# Reading an antibody interface on diaminopimelate epimerase

The surface this antibody covers on diaminopimelate epimerase, from Bacillaceae, is a stretch of beta strands bordered by helices and loops. Hydrophobic and charged side chains sit close together here, so a binder has to accommodate both.

Target sequence: MNYLFHFETMKVVMIMKEEYRFRFQVHKVEESGDEYQSRDVTVFARIYNNKKDLICEGLFRVRFNAIGIYPFPADVAELISSKHLQRLLLMELKRYIKPQRKYLTPGEYKPVW

Starting antibody Fv: VH: EVQLVQSGAEVKKPGESLKISCKGSGYTFTEYYIGWVRQMPGKGLEWMGYIFPAFSSTRYSEKFKVQVTISADKSISTAYLQWSSLKASDTAMYYCARSGGRSGSPSYFAVWGQGTLVTVSS VL: DIVMTQTPLSLSVTPGQPASISCRSSQSLVNIDGKTYLHWYLQKPGQSPQLLIYEISNRASGVPDRFSGSGSGTDFTLKISRVEAEDVGVYYCMQFYNVRATFGQGTKVEIK

In silico complex, binder last:
Amino acid sequence: MNYLFHFETMKVVMIMKEEYRFRFQVHKVEESGDEYQSRDVTVFARIYNNKKDLICEGLFRVRFNAIGIYPFPADVAELISSKHLQRLLLMELKRYIKPQRKYLTPGEYKPVW
Amino acid sequence: EVQLVQSGAEVKKPGESLKISCKGSGYTFTEYYIGWVRQMPGKGLEWMGYIFPAFSSTRYSEKFKVQVTISADKSISTAYLQWSSLKASDTAMYYCARSGGRSGSPSYFAVWGQGTLVTVSS
Amino acid sequence: DIVMTQTPLSLSVTPGQPASISCRSSQSLVNIDGKTYLHWYLQKPGQSPQLLIYEISNRASGVPDRFSGSGSGTDFTLKISRVEAEDVGVYYCMQFYNVRATFGQGTKVEIK
């Protein structure tokens, strides 16, 4: 098995006055069909409060190619009204995908949970 | 057209096992939540739990978490509700329902199955 | 669990008249993700439940504009501006705060 580090790794993100915990898992990877050989990763995310209660969960897409990593802001805005939480989730999705780009090949990924 | 089609009515005796089904069509089955709702005769609606089929991720109402098992077979787009040992008090109508938004919105049920009547009597 | 309390439990309405149904939660339904997870369903006689209103005030597809929802925090209201014969049935509010749901007891609406 190629190491799929952090596909289901729990991450803790400390925000100044708020504490959120994010847990991510890759659901699938698809070719975007563009000339940049971009791939679209669908990530399952769970968001917990500081008491470890699950407050929301969902699927979020992240596009990557040789140039960069681009989470889909529309996916986040559809499911989360707090602009602050939107920015944090976008940032954490990018951080989650960045080290894994070489290993995110097209296909469905079996759940670890 | 999005549809949820449930298995037919069941007449069972106390102590028997049962597995009822809910087949989804017209959408990507693995990317929406399926919930189960009980309605006892002459009573209101009770949320039992849900499953997110992509990950077999389940959550149960505290009342039901040791009484039933929720599962899914994504190869045939079907969710299940099952009892290992039925009681007379399990006599009810059981509905499955799909979440309204694409994944991450288990907050409401937009599409409902037709219901499965389960009757448990000696 | 969050308790949802509906009033009245039964309502008899002259056709063409307004109706109002109240739903109260035992705690605030405002989630830290910024959404309020309060919804309304109608179960017509002999039918499955159907979604009427989601997230307080959004009408589901195909729901007539005589139905409206309002409220905040712990107090929510469903209004029917002019009740028609097809509106008979049992109305339920539902909360889905923090991925756990409970329904109200239901309000049976009948025509006088």
């Amino acid at each position: 098995m190629n190491y799929l580090f952090h596909f289901e790794t729990m991450k803790v993100v400390m925000i100044m006055k708020e504490e959120y915990r994010f847990r991510f898992q890759v659901h699938k990877v698809e070719e975007s069909g563009d000339e940049y050989q971009s791939r679209d990763v669908t990530v399952f995310a769970r968001i917990y409060n500081n008491k470890k209660d699950l407050i929301c969960e969902g699927l979020f897409r992240v596009r990557f190619n040789a140039i960069g990593i681009y989470p889909f802001p529309a996916d986040v805005a559809e499911l989360i009204s707090s602009k602050h939480l939107q920015r944090l989730l976008l940032m954490e999705l990018k951080r989650y995908i960045k080290p894994q780009r070489k290993y995110l090949t097209p296909g469905e990924y079996k759940p670890v949970w | 057209e999005v549809q949820l089609v449930q298995s037919g009515a069941e007449v069972k005796k106390p102590g028997e096992s049962l597995k009822i089904s809910c087949k989804g069509s017209g959408y990507t089955f693995t990317e929406y939540y399926i919930g189960w709702v009980r309605q006892m005769p002459g009573k209101g609606l009770e949320w039992m739990g849900y499953i997110f089929p992509a990950f077999s991720s389940t959550r149960y109402s505290e009342k039901f978490k040791v009484q039933v098992t929720i599962s899914a077979d994504k190869s045939i787009s079907t969710a299940y509700l099952q009892w290992s040992s039925l009681k007379a008090s399990d006599t009810a109508m059981y509905y499955c329902a799909r979440s309204g938004g694409r994944s991450g919105s288990p907050s409401y049920f937009a599409v409902w199955g037709q219901g499965t009547l389960v009757t448990v009597s000696s | 669990d969050i308790v949802m309390t509906q009033t009245p439990l039964s309502l008899s309405v002259t056709p063409g008249q307004p109706a109002s149904i109240s739903c109260r939660s035992s705690q605030s339904l405002v989630n830290i993700d910024g959404k309020t997870y309060l919804h309304w369903y109608l179960q017509k006689p002999g039918q499955s439940p159907q979604l009427l209103i989601y997230e307080i005030s959004n009408r589901a597809s195909g729901v007539p504009d005589r139905f409206s929802g309002s409220g905040s925090g712990t107090d929510f209201t469903l209004k029917i501006s002019r009740v028609e014969a097809e509106d008979v049935g049992v109305y339920y509010c539902m909360q889905f705060y923090n991925v756990r749901a409970t329904f109200g007891q239901g309000t049976k609406v009948e025509i006088k």

Antibody residues carry H: for the heavy chain or L: for the light chain, and target residues have no prefix. Numbering is sequential along each chain. Every structure and binding effect here is computed rather than measured.

At the start, H:Phe52 and H:Phe55 rest against Phe44 on the strands, while H:Tyr33 and H:Tyr50 hydrogen bond to Glu57. The light chain covers Leu54, Ile55 and the loop around Ser81. Each variant is made from the best design so far, called the parent, and compared with it.

## Variant 1: CDR-H2

Should H:Tyr50 to Leu and H:Ala54 to Ser be adopted, the target is predicted to be held more weakly. Leucine cannot reproduce the tyrosine's hydrogen bond to Glu57, while H:Ala54 only grazes His27 and Pro111 in the parent. Losing that bond is a plausible cause, but the mutations come together and the variant has no reliable pose.

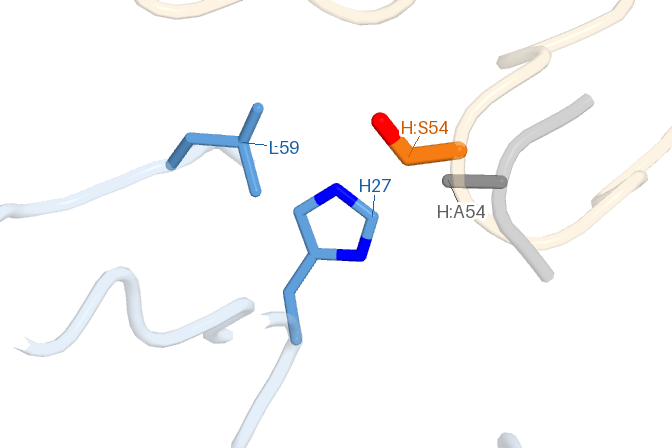
H:Ala54 to Ser near His27 and Leu59, with the old side chain gray, the new one orange and target residues blue. These views use one predicted model apiece and draw its polar contacts as dashes; only those that persist from model to model count as bonds in the text.

## Variant 2: CDR-H2 and CDR-H3

When H:Phe55 to Leu and H:Arg102 to Glu enter the parent, predicted binding declines. H:Phe55 lies against Gln25, His27, Phe44 and Pro111, and H:Arg102 forms a salt bridge with Asp75, though close to the positive Arg61. The variant's placement is uncertain, and either the lost ring or the reversed charge could be responsible.

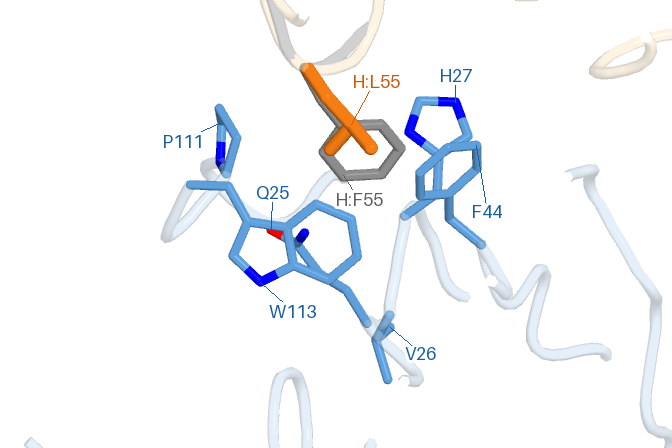
H:Phe55 to Leu, overlaid on the parent's pose, with Gln25, His27, Phe44 and Pro111.

## Variant 3: CDR-H3

With H:Ser105 to Arg, the antibody is expected to bind less tightly. The serine just brushes Glu57 and Leu79. Arginine may be too bulky for this spot, though there is no dependable pose to confirm it.

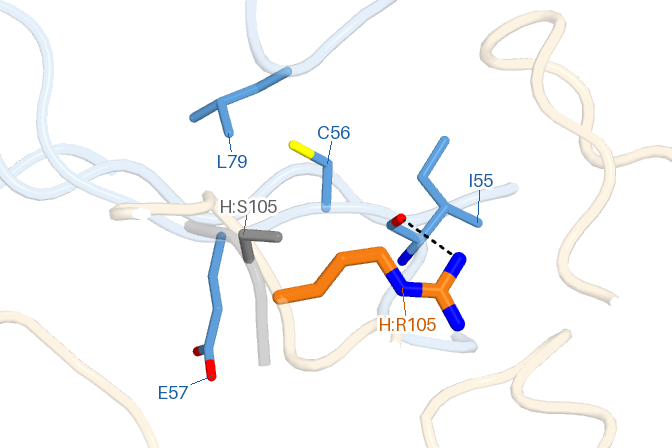
H:Ser105 to Arg beside Glu57 and Leu79.

## Variant 4: CDR-L3

Next is L:Asn98 to Val, which is modelled to bind more weakly than the parent. The asparagine sits against Ile55, seemingly a good neighbour for a hydrophobic valine. The variant cannot be placed with confidence, so the contacts leave the decline unexplained.

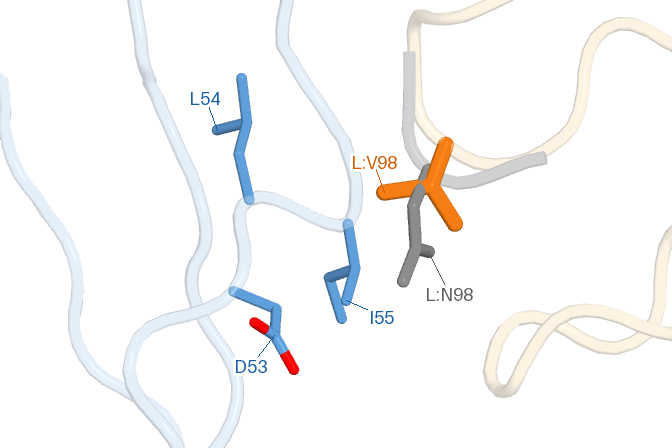
L:Asn98 to Val beside Asp53, Leu54 and Ile55.

## Variant 5: CDR-H2

For H:Arg59 to Tyr, the prediction is weakened binding. The arginine makes only glancing contact with Leu54, and no trustworthy pose emerges with tyrosine. Losing a positive charge near Glu57 might matter. The starting design remains the parent.

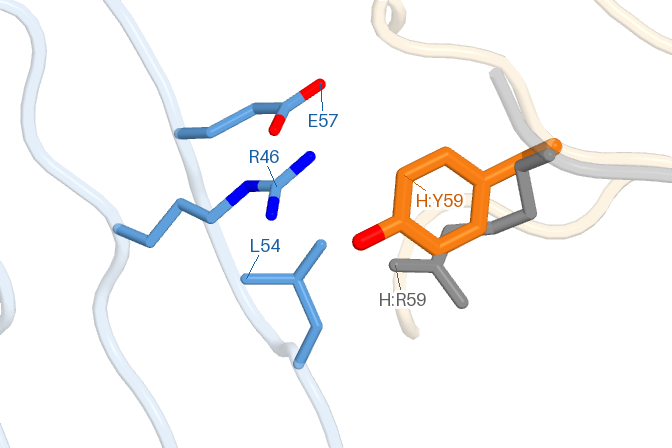
H:Arg59 to Tyr with Arg46, Leu54 and Glu57.

## Variant 6: CDR-L1

Should L:Gly34 to Val be adopted, the target is predicted to be held far more tightly. Glycine hardly reaches Ser81 and Ser82, whereas valine settles against Cys56, probably filling space that glycine leaves empty.

Elsewhere, L:Asp33 gains a hydrogen bond to Tyr20 and H:Pro106 meets Glu57, although L:Asn31 loses its bond to the Ile55 backbone. This variant becomes the parent.

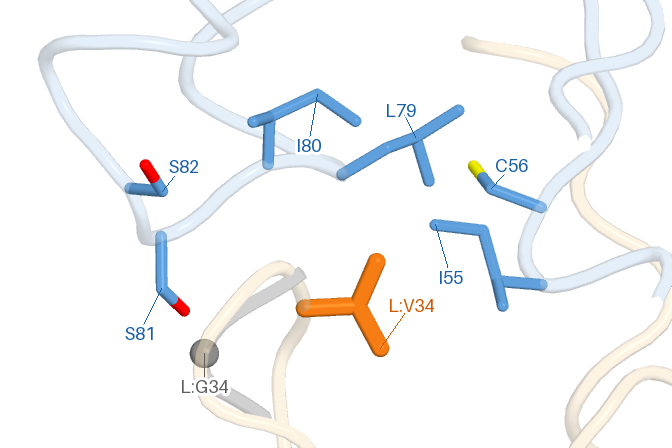
L:Gly34 to Val with Cys56, Ser81 and Ser82.

## Variant 7: CDR-H2 and CDR-L1

When H:Tyr50 to Asp and L:Asp33 to Ser are introduced, computed binding declines. H:Asp50 loses the hydrogen bond to Glu57 and finds no lasting partner. L:Ser33 keeps the bonds to Tyr20 and the backbone of Ser81 and Ser82, but gives up packing against Tyr20, Ile55 and Leu85. This pair alone cannot show which loss matters.

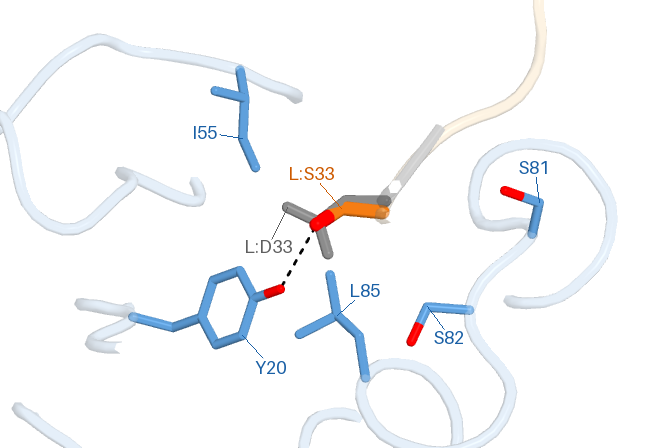
L:Asp33 to Ser with Tyr20, Ile55, Ser81, Ser82 and Leu85.

## Variant 8: CDR-H1 and CDR-H2

With H:Tyr33 to Arg and H:Ser57 to Asp, the antibody is expected to bind less tightly. The arginine only skims Glu57 and Gly58, losing the tyrosine's hydrogen bond and packing. H:Asp57 turns a hydrogen bond with Arg46 into a salt bridge, but brings negative charge near the target's Glu57. That repulsion or the missing ring may outweigh the new pairing.

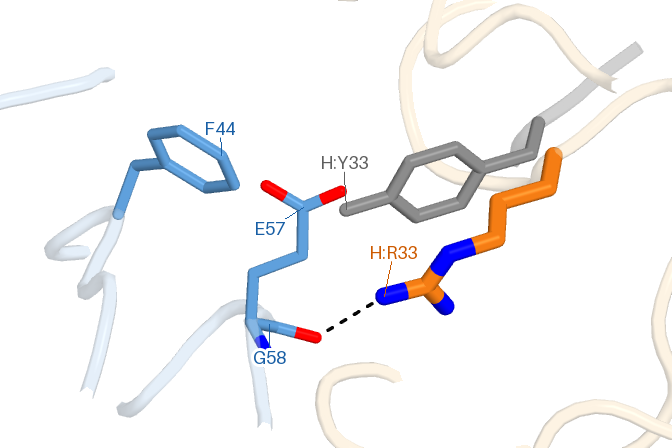
H:Tyr33 to Arg with Phe44, Glu57 and Gly58.

## Variant 9: CDR-H1 and CDR-H3

Pairing H:Tyr33 to Phe with H:Tyr108 to Arg gives an antibody modelled to bind far more strongly than the parent. H:Phe33 gives up the hydrogen bond to Glu57 but still lies against that residue, and now meets Phe44 too. H:Arg108 lightly touches Glu78, where the tyrosine has no stable contact, and the H:Thr30 backbone gains a bond to His27.

Aromatic packing and a positive charge near Glu78 could both contribute. Both mutations are carried forward.

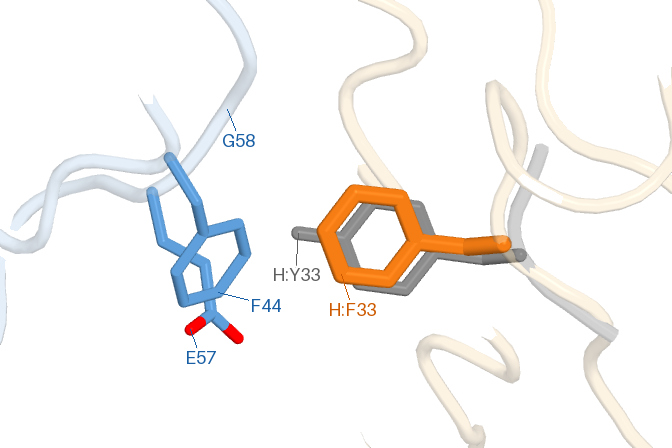
H:Tyr33 to Phe with Phe44, Glu57 and Gly58.

## Variant 10: CDR-H3

For H:Ser103 to Tyr, the prediction is greatly weakened binding. The serine nestles against Leu79 while its backbone hydrogen bonds to Glu78 and to the Leu59 backbone. Tyrosine lies against Leu59, Arg61 and Asp75 instead, and those bonds disappear. A small residue probably lets the loop approach closely enough to make them.

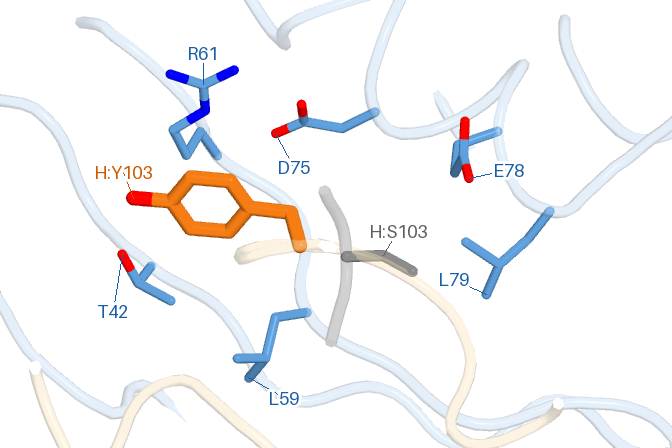
H:Ser103 to Tyr among Leu59, Arg61, Asp75, Glu78 and Leu79.

## Variant 11: CDR-L1

Should L:Asp33 to Ser be adopted alone, the target is predicted to be held about equally tightly. Serine loses contact with Ile55 and Leu85 but preserves the hydrogen bond to Tyr20 and the backbone bonds to Ser81 and Ser82. The extra packing appears dispensable, which casts suspicion on H:Asp50 in variant 7. The parent keeps L:Asp33.

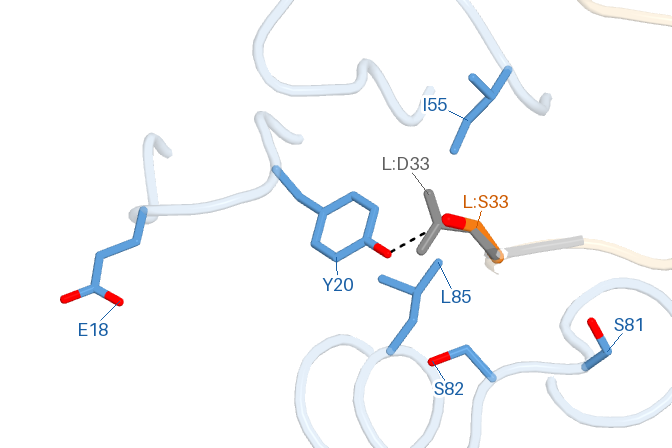
L:Asp33 to Ser with Tyr20, Ile55, Ser81, Ser82 and Leu85.

## Variant 12: CDR-L3

When L:Val99 to Pro enters the parent, predicted binding falls sharply. Valine covers Leu54 and Cys56, while proline scarcely reaches Leu54. The backbone bond between L:Lys35 and Leu79 also goes. Proline's constrained ring may reshape the loop and uncover this hydrophobic patch.

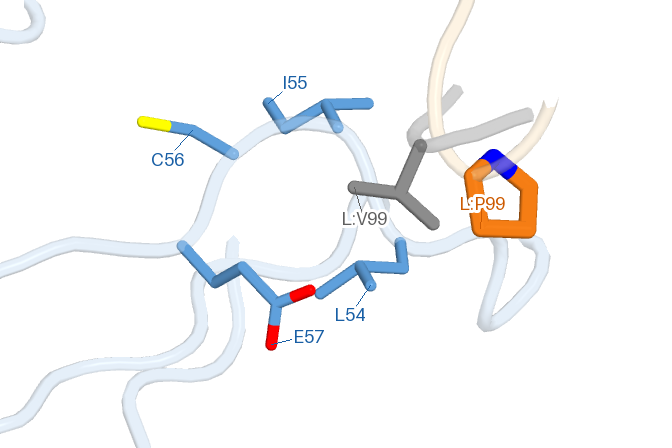
L:Val99 to Pro beside Leu54, Ile55, Cys56 and Glu57.

## Variant 13: CDR-H1

With H:Phe33 to Val, the antibody is expected to bind less tightly. The ring spans Phe44 and Glu57, but valine makes no persistent contact with the target. Hydrophobic character alone seems insufficient here without the reach and flat face of an aromatic side chain.

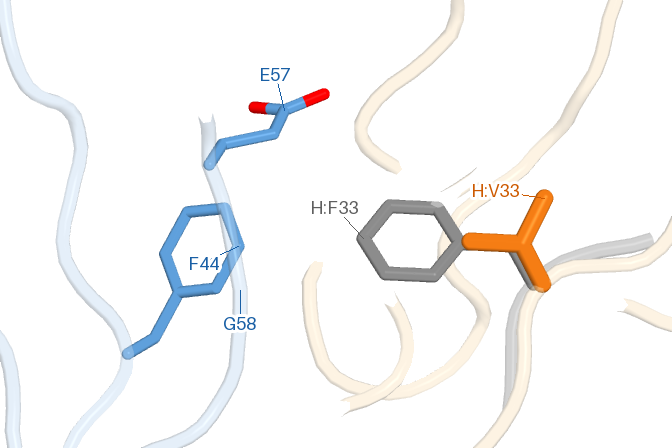
H:Phe33 to Val with Phe44, Glu57 and Gly58.

## Variant 14: CDR-H2

Evaluated alone, H:Tyr50 to Asp gives far weaker computed binding than the parent. Tyrosine both hydrogen bonds to Glu57 and leans against it. Aspartate does neither, and H:Phe33 loses touch with Phe44 as well. A short, negative side chain is probably a poor match for this glutamate, in keeping with variant 7.

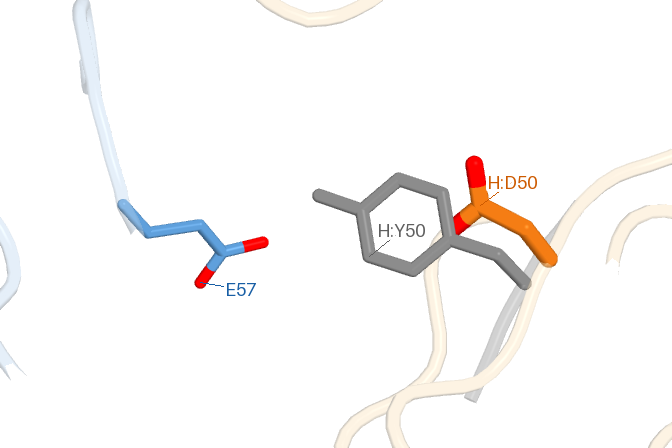
H:Tyr50 to Asp with Glu57.

## Variant 15: CDR-H1 and CDR-L1

For H:Glu31 to Asp with L:Tyr37 to Phe, the prediction is improved binding. The shorter H:Asp31 keeps the salt bridge to Lys28, adds a hydrogen bond to His27 and no longer sits close to the negative Glu30. L:Phe37 exchanges a hydrogen bond to the Leu79 backbone for packing against that leucine.

Reduced repulsion and added hydrophobic contact may each help, but their effects are not separated. This variant becomes the parent.

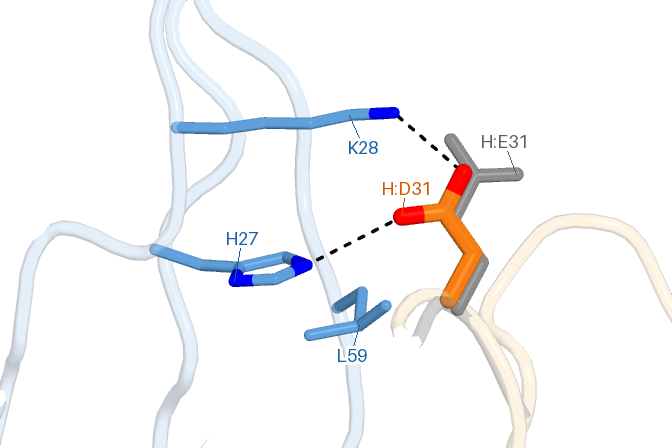
H:Glu31 to Asp with His27, Lys28 and Leu59.

## Variant 16: CDR-H1 and CDR-H2

Should H:Thr30 to Lys and H:Phe55 to Leu be adopted, the target is predicted to be held more weakly. Lysine touches His27 and forms a salt bridge with Glu108, but the threonine's backbone bond to His27 is lost. Leucine keeps Gln25, Phe44 and Pro111 while trading His27 for Trp113. Both mutations alter the hold on His27, so either could be at fault.

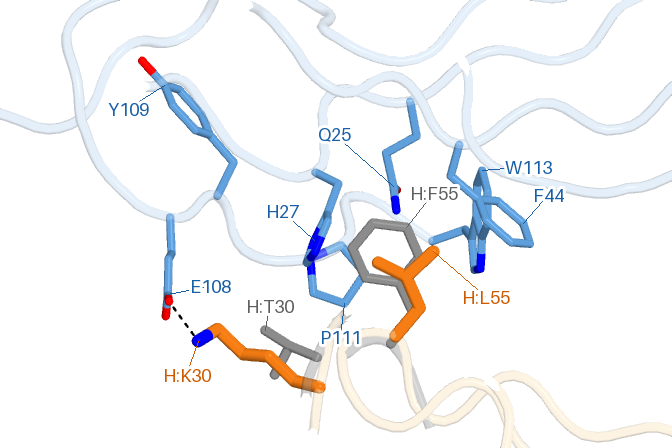
H:Phe55 to Leu and H:Thr30 to Lys with His27, Phe44, Glu108, Pro111 and Trp113.

## The best design

Variant 15 is the best of the series, with a confidently modelled interface and far stronger predicted binding than the start. It carries H:Glu31 to Asp, H:Tyr33 to Phe, H:Tyr108 to Arg, L:Gly34 to Val and L:Tyr37 to Phe.

Final sequence: VH: EVQLVQSGAEVKKPGESLKISCKGSGYTFTDYFIGWVRQMPGKGLEWMGYIFPAFSSTRYSEKFKVQVTISADKSISTAYLQWSSLKASDTAMYYCARSGGRSGSPSRFAVWGQGTLVTVSS VL: DIVMTQTPLSLSVTPGQPASISCRSSQSLVNIDVKTFLHWYLQKPGQSPQLLIYEISNRASGVPDRFSGSGSGTDFTLKISRVEAEDVGVYYCMQFYNVRATFGQGTKVEIK

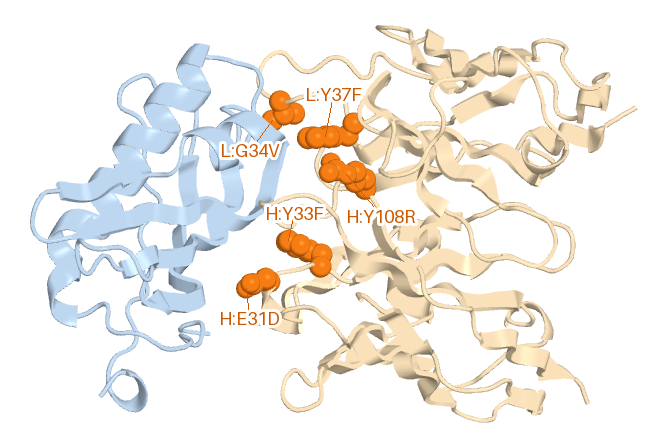
The final complex, with the target pale blue, the antibody pale orange and side chains that differ from the start as orange spheres.

## What this target wants from a binder

On the strands, the predictions favor aromatic side chains: H:Phe33, H:Phe52 and H:Phe55 around Phe44, and H:Tyr50 reaching Glu57 with its hydroxyl. Beside them, the short acidic H:Asp31 suits His27 and Lys28, though it is only tested in a pair.

Around Leu54 and Cys56, they favor compact hydrophobic residues, L:Val34 and L:Val99. Along the stretch from Glu78 to Ser82, much of the modelled recognition runs through backbone hydrogen bonds from H:Ser103 and CDR-L1, with L:Phe37 against Leu79. Small serine is preferred to tyrosine at H:103, while either aspartate or serine serves at L:33.

The predictions disfavor replacing the rings at H:33 and H:50 with short side chains, enlarging H:Ser103 or H:Ser105, and placing proline at L:99, valine at L:98 or tyrosine at H:59. They also caution against giving up existing packing and hydrogen bonds for a new salt bridge, a trade that accompanies weaker predicted binding in variants 8 and 16.